The target is a DUF2384 domain-containing protein from Actinomycetes.

Target sequence: MARSRQATENVRRALERDHGLLTEAEADALLGDQPRAGLVGVLRDGELRYPGFQCAGAGILSVMAPLLELARANGWDDSNVALWLFSPITSFGGSDRPMDHLDDAKALLAVAKDSFEAEW

Starting minibinder sequence: GVDLEKILKILKKYKKKFKEYLKQYPEFKDDFDEVFLNNISDEIKEYNLTKEQKKELKKRLLS

Backbone model:
Amino acid sequence: MARSRQATENVRRALERDHGLLTEAEADALLGDQPRAGLVGVLRDGELRYPGFQCAGAGILSVMAPLLELARANGWDDSNVALWLFSPITSFGGSDRPMDHLDDAKALLAVAKDSFEAEW
Amino acid sequence: GVDLEKILKILKKYKKKFKEYLKQYPEFKDDFDEVFLNNISDEIKEYNLTKEQKKELKKRLLS
């Protein structure tokens, strides 16, 4: 969809600016044996890159794999998840973002379930 | 019953907060409605609205 492409590009630009993008090689080093499906990926000039917000120390934030599993089960692609993470949300008072709570896996996953399973 | 005008007032306050935050990301201008609806869903869930009430709120929030 044309809007989905523009939304993907908008999110990629914001993520690159605020968090940087890891190359595939850099992401592979952090994943070890874990699948790339456990990371939000974005395209930059046709190449897959991985925004830096999902990394802590020498590894991947443990909340990312179950978050993306929940998203994909509900038809959310990586760009939609990234936009949701990057935007304010009522669950955290309307001023915080889900991205600001990545270290609170239980709370984040509960909020994500409400968001990803919602129907309008 | 449920007071949709009171709920609308509350949600419009959140909409204003979200718009203020997203001013620093003008590239999200065309995504705002989708983001707003996605990121208020937990608040909406608390109100236990019917499908018809949600449709009315959505219409008035996005107008």

All structures and outcomes here are computed predictions, and none has been tested in the laboratory.

The first step mutates the binder at three sites, Phe18Met/Leu37Ile/Ile40Thr. Phe18 in helix 1 rests on the target's Pro88 and Ile89; in helix 2, Leu37 and Ile40 touch target Trp120, and Ile40 also meets Thr90. The variant ranks better and becomes the parent, the design that subsequent mutations build on. Thr40 now hydrogen-bonds to Trp120, Ile37 preserves the leucine's contacts, and Met18 keeps only Pro88. The new hydrogen bond may help, but the three effects cannot be separated.

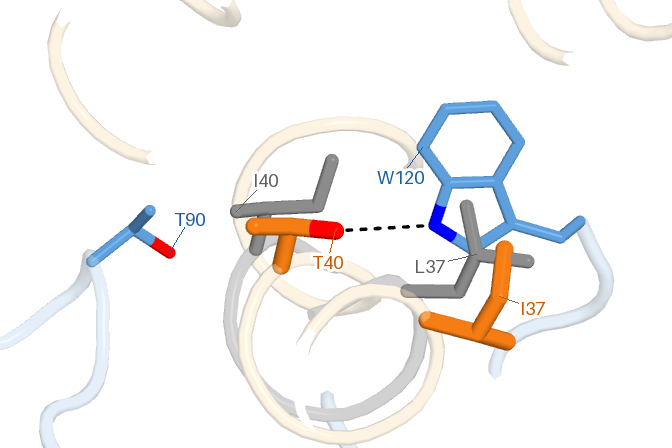
Ile40Thr and Leu37Ile beside target Thr90 and Trp120, with old side chains gray, new ones orange and target residues blue. These views use one predicted model apiece and draw its polar contacts as dashes; some don't hold up in repeat predictions, and the text doesn't count them.

Phe28Asp replaces a binder loop residue that lies against the target's Asn10, Val11, Ala14, Leu83 and Phe86. The modelled interaction gets far weaker, and the parent stays. Aspartate finds no lasting contact, probably because a short, charged side chain cannot cover this largely nonpolar patch.

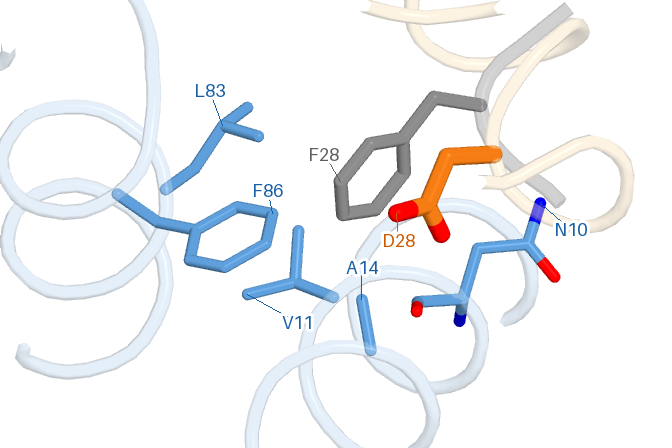
Phe28Asp with target Asn10, Val11, Ala14, Leu83 and Phe86.

Asn38Gln lengthens a helix 2 side chain that touches target Trp76. It is predicted to strengthen binding and is carried forward. Gln38 retains Trp76, reaches the target's Trp84 and hydrogen-bonds to its Arg3, suggesting that the extra methylene brings the amide within range of more partners.

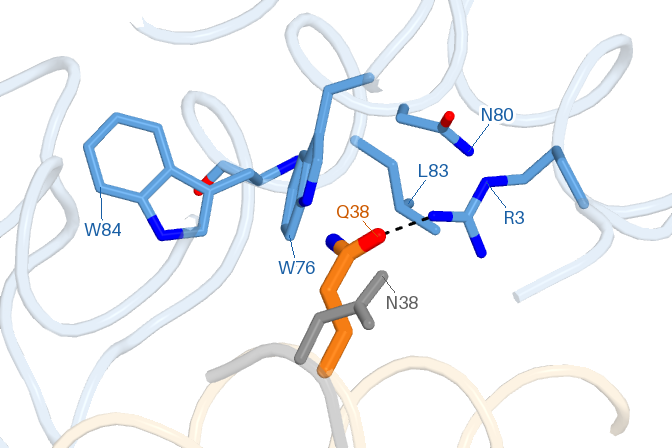
Asn38Gln near target Arg3, Trp76 and Trp84.

Asp42Pro alters a helix 2 residue that hydrogen-bonds to the target's Thr90 and Ser91 and touches its Ile89 and Asp114. This design ranks worse and is set aside. Proline contacts target Ile89, Asp114 and Ser115 but makes none of those hydrogen bonds. Their loss, perhaps with strain in the helix, is the likely cost.

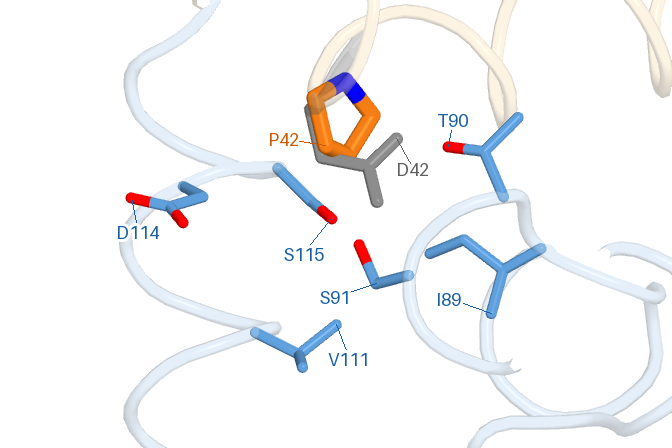
Asp42Pro among target Ile89, Thr90, Ser91, Asp114 and Ser115.

The next step is Glu27Asp/Gln38Phe/Ile44Gly. In the parent, Glu27 contacts target Asn10 and pairs with Arg17, Gln38 meets target Arg3, Trp76 and Trp84, and Ile44 leans on target Trp120. Together the mutations are predicted to destabilize the complex greatly, so none is kept. The binder shifts on the target: Asp27 pairs with Arg13 instead, Phe38 lies against Thr90 and Trp120, and Gly44 loses contact. A bulky ring and a helix-loosening glycine could both contribute, though neither is tested alone.

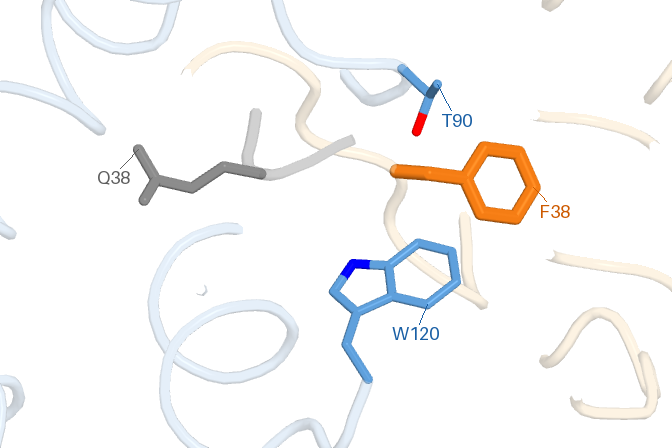
Gln38Phe with target Thr90 and Trp120, the old binder superimposed on the new pose.

Val35Ile enlarges the helix 2 residue resting on target Leu83. The modelled interaction gets stronger, making this the new parent. Ile35 has the same partner, while binder Lys54 gains packing against target Glu119. The added carbon plausibly gives a snugger hydrophobic fit against the leucine.

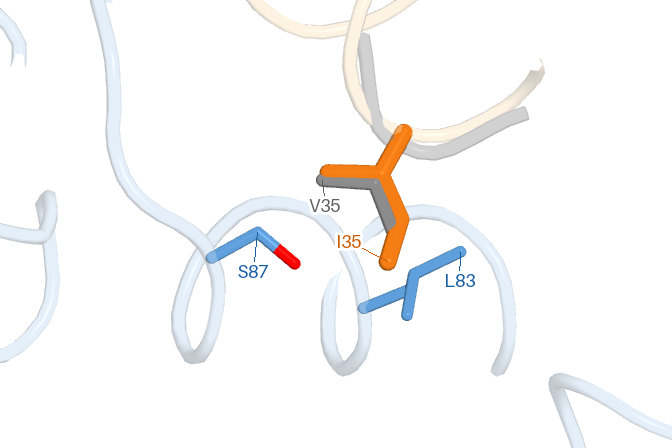
Val35Ile beside target Leu83 and Ser87.

Tyr14Phe removes the hydroxyl from a helix 1 ring lying on target Thr90 and Gly94. Binding is predicted to diminish, so tyrosine stays. Phe14 sits against the target's Pro88, Ile89 and Thr90, and binder Met18 loses its hold on Pro88 and Gly94. The hydroxyl may keep the ring in a position that leaves room for the methionine.

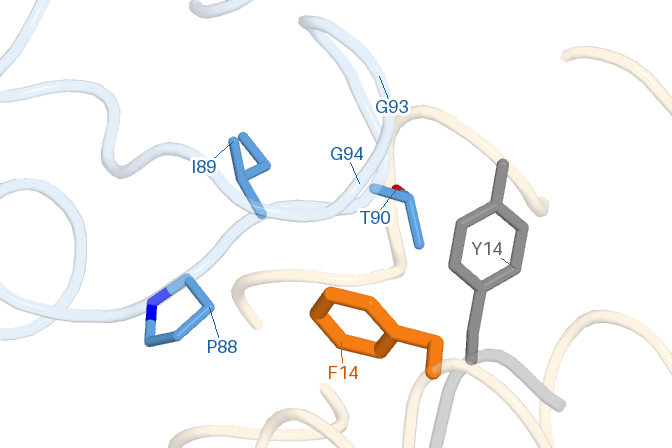
Tyr14Phe with target Pro88, Ile89, Thr90 and Gly94.

Glu27Gly changes the loop residue whose side chain forms a salt bridge with target Arg17 and whose backbone bonds to target Asn10. The result ranks worse than the parent and is dropped. The backbone bond survives, so the missing charge pair, or a floppier loop, probably explains the decline.

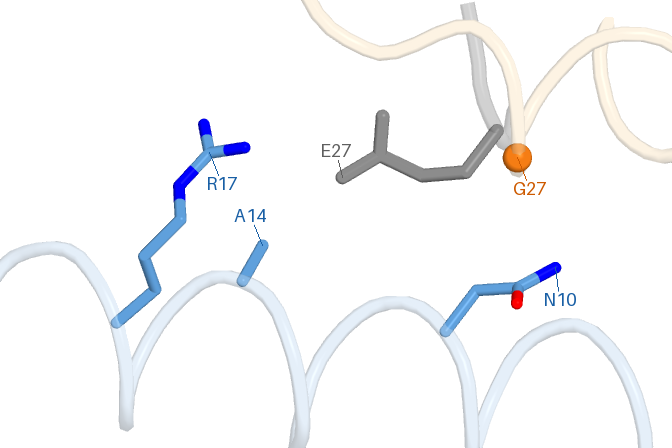
Glu27Gly near target Asn10, Ala14 and Arg17.

Ile35Arg returns to the position facing target Leu83. It is predicted to weaken binding sharply, and isoleucine is retained. Arginine still touches Leu83, but binder Phe28 no longer does, and binder Asp31 loses its hydrogen bonds to target Gln6 and Asn10. A long, charged side chain at this nonpolar spot seems to unsettle its neighbors.

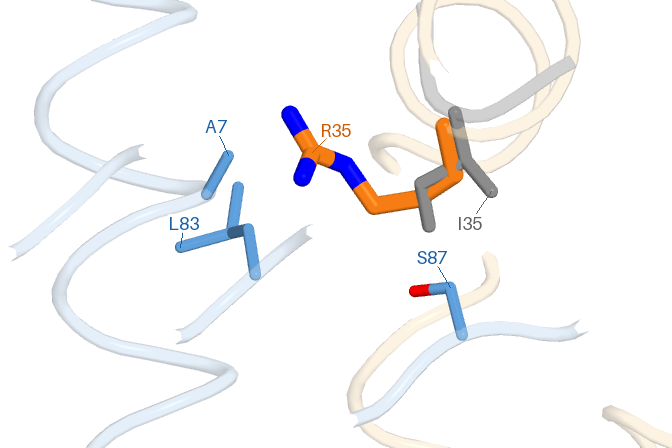
Ile35Arg with target Ala7, Leu83 and Ser87.

In helix 3, Lys54Arg exchanges a residue that bonds to the backbone of target Glu119 and lies against both Glu119 and Trp120. The ranking is essentially unchanged, and the parent keeps lysine. Arginine reproduces these contacts, so either long, basic side chain appears to serve.

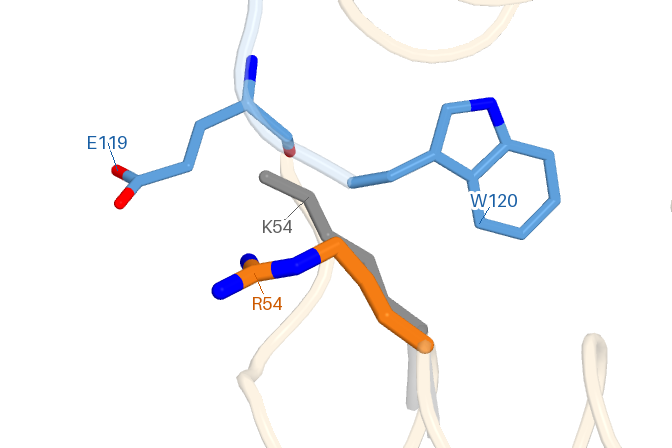
Lys54Arg beside target Glu119 and Trp120.

Ile37Ala shortens a residue that holds target Trp120 through packing and a backbone hydrogen bond. The modelled interaction gets weaker, and the mutation is not kept. Alanine only grazes the tryptophan, and binder Asn39 loses its backbone-to-backbone bond with target Thr90. A larger aliphatic group is probably needed to support the indole ring.

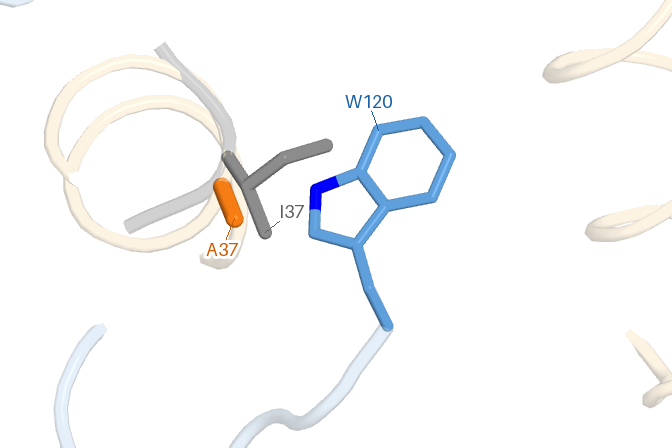
Ile37Ala next to target Trp120.

Tyr21Ser replaces a helix 1 ring that spans target Phe86, Ser87 and Pro88 and hydrogen-bonds to the Phe86 backbone. This variant ranks about level with the parent, which stays in place. Ser21 still touches Pro88 and bonds to the backbone of target Ser95, an exchange that may offset the loss of the ring.

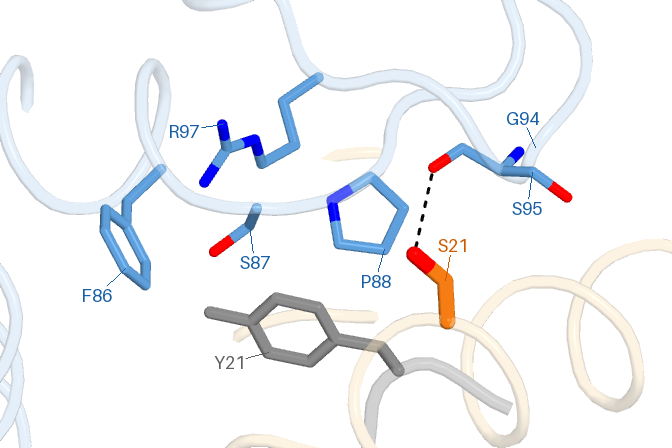
Tyr21Ser among target Phe86, Ser87, Pro88 and Ser95.

Phe28His swaps the ring that covers target Asn10, Val11, Ala14, Leu83 and Phe86. The change is predicted to destabilize the complex and is discarded. Histidine holds on to Asn10, Val11 and Phe86 but not Ala14 or Leu83. Its smaller, more polar ring seems a partial substitute, consistent with a milder penalty than aspartate's.

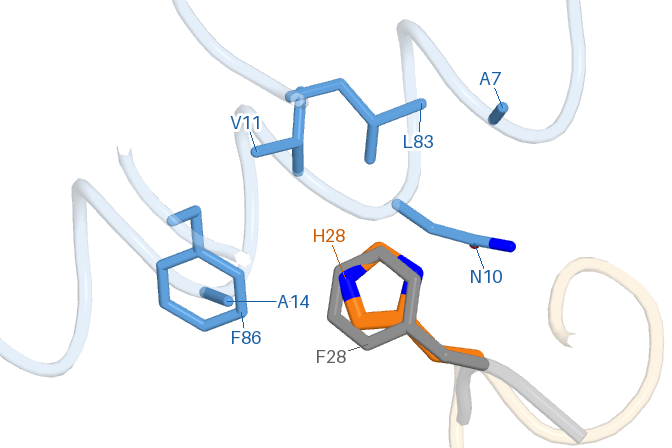
Phe28His with target Asn10, Val11, Ala14, Leu83 and Phe86.

Tyr25His/Glu34Ile/Asn39Phe comes next. Tyr25 bonds to target Asp18 and touches Phe86, Glu34 touches target Arg3, and Asn39 hydrogen-bonds to the target backbone at Trp84, Ser87, Pro88 and Thr90. The combination ranks far worse and is abandoned. The binder can no longer be placed reliably, so there are no new contacts to interpret. Losing the Asn39 amide is a plausible cause, but the other mutations may share the blame.

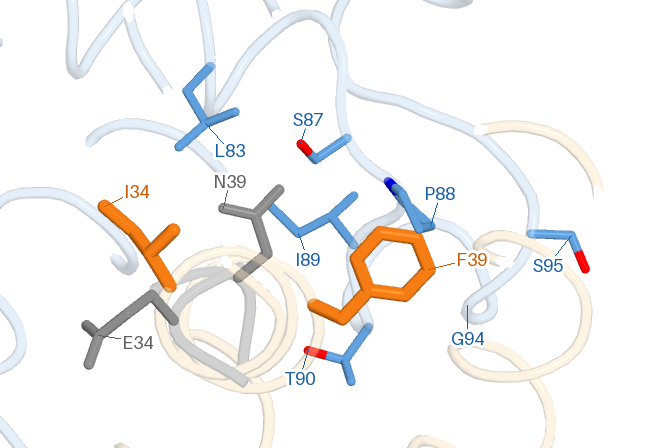
Asn39Phe and Glu34Ile near target Leu83, Ser87, Pro88 and Thr90, with the variant overlaid on the parent's pose.

Leu61Ile reshapes a helix 3 residue that only brushes target Trp120. Predicted binding weakens, so leucine remains. Ile61 has no persistent target contact, and some distant contacts rearrange. So little changes locally that the contacts do not clearly explain the result.

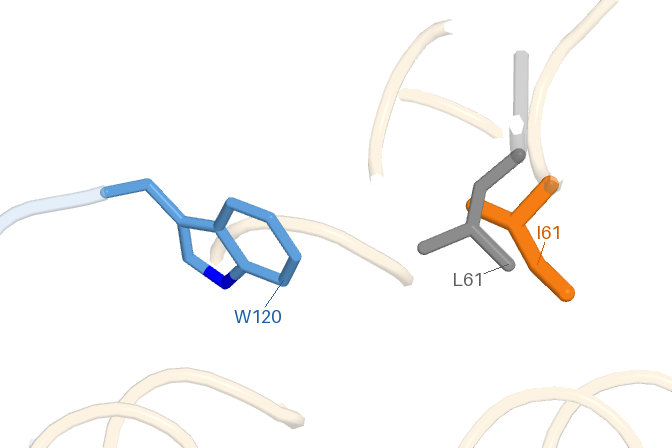
Leu61Ile near target Trp120.

Leu11Val/Ile35Met/Leu57Tyr changes two leucines that touch target Trp120, from helices 1 and 3, and the isoleucine on target Leu83. The modelled interaction gets much weaker, leaving the parent in place. Val11 falls out of contact, Tyr57 stays on Trp120, and Met35 reaches target Ser87 as well as Leu83. Binder Thr40 also loses its bond to Trp120. Disturbed packing around the tryptophan may be responsible, though no single mutation is isolated.

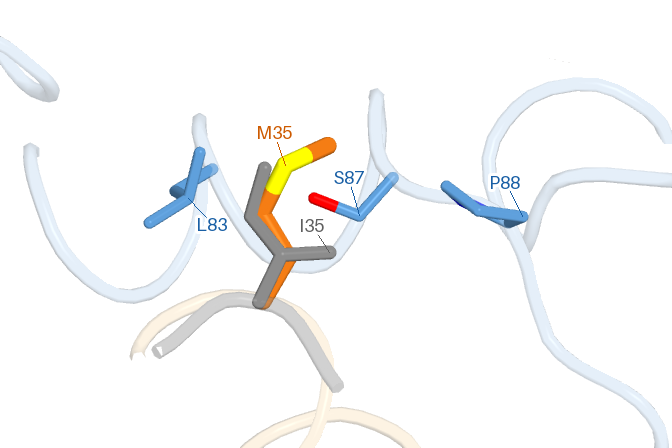
Ile35Met with target Leu83, Ser87 and Pro88.

The best design carries Phe18Met/Val35Ile/Leu37Ile/Asn38Gln/Ile40Thr. It ranks far better than the start, and its interface is predicted with confidence.

Final sequence: GVDLEKILKILKKYKKKMKEYLKQYPEFKDDFDEIFIQNTSDEIKEYNLTKEQKKELKKRLLS

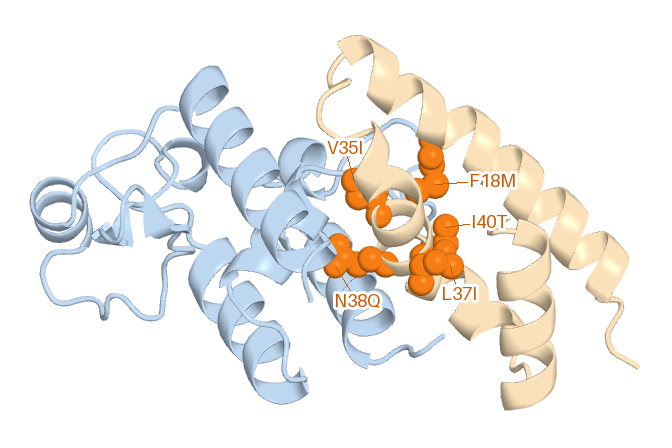
The whole final complex, with the target pale blue, the binder pale orange and side chains that differ from the start as orange spheres.

The predictions favor a binder that covers two nonpolar features of this target. The patch around Leu83 and Phe86 prefers phenylalanine at binder position 28 and isoleucine at 35. Target Trp120 is best surrounded by aliphatic side chains, with the clearest evidence for binder Ile37; Leu11, Ile44, Leu57 and the hydrogen-bonding Thr40 also meet it, but are tested only in combinations.

Around these sites, the predictions favor well-placed polar groups on the binder: Glu27 opposite target Arg17, Gln38 beside target Trp76, and Tyr14, Asp42 and probably Asn39 along the target loop containing Thr90. Binder positions 21 and 54 tolerate the alternatives tried. The changes to avoid are charged or polar side chains at 28 and 35, a very small one at 37, glycine at 27, proline at 42, isoleucine at 61 and removal of the hydroxyl at 14.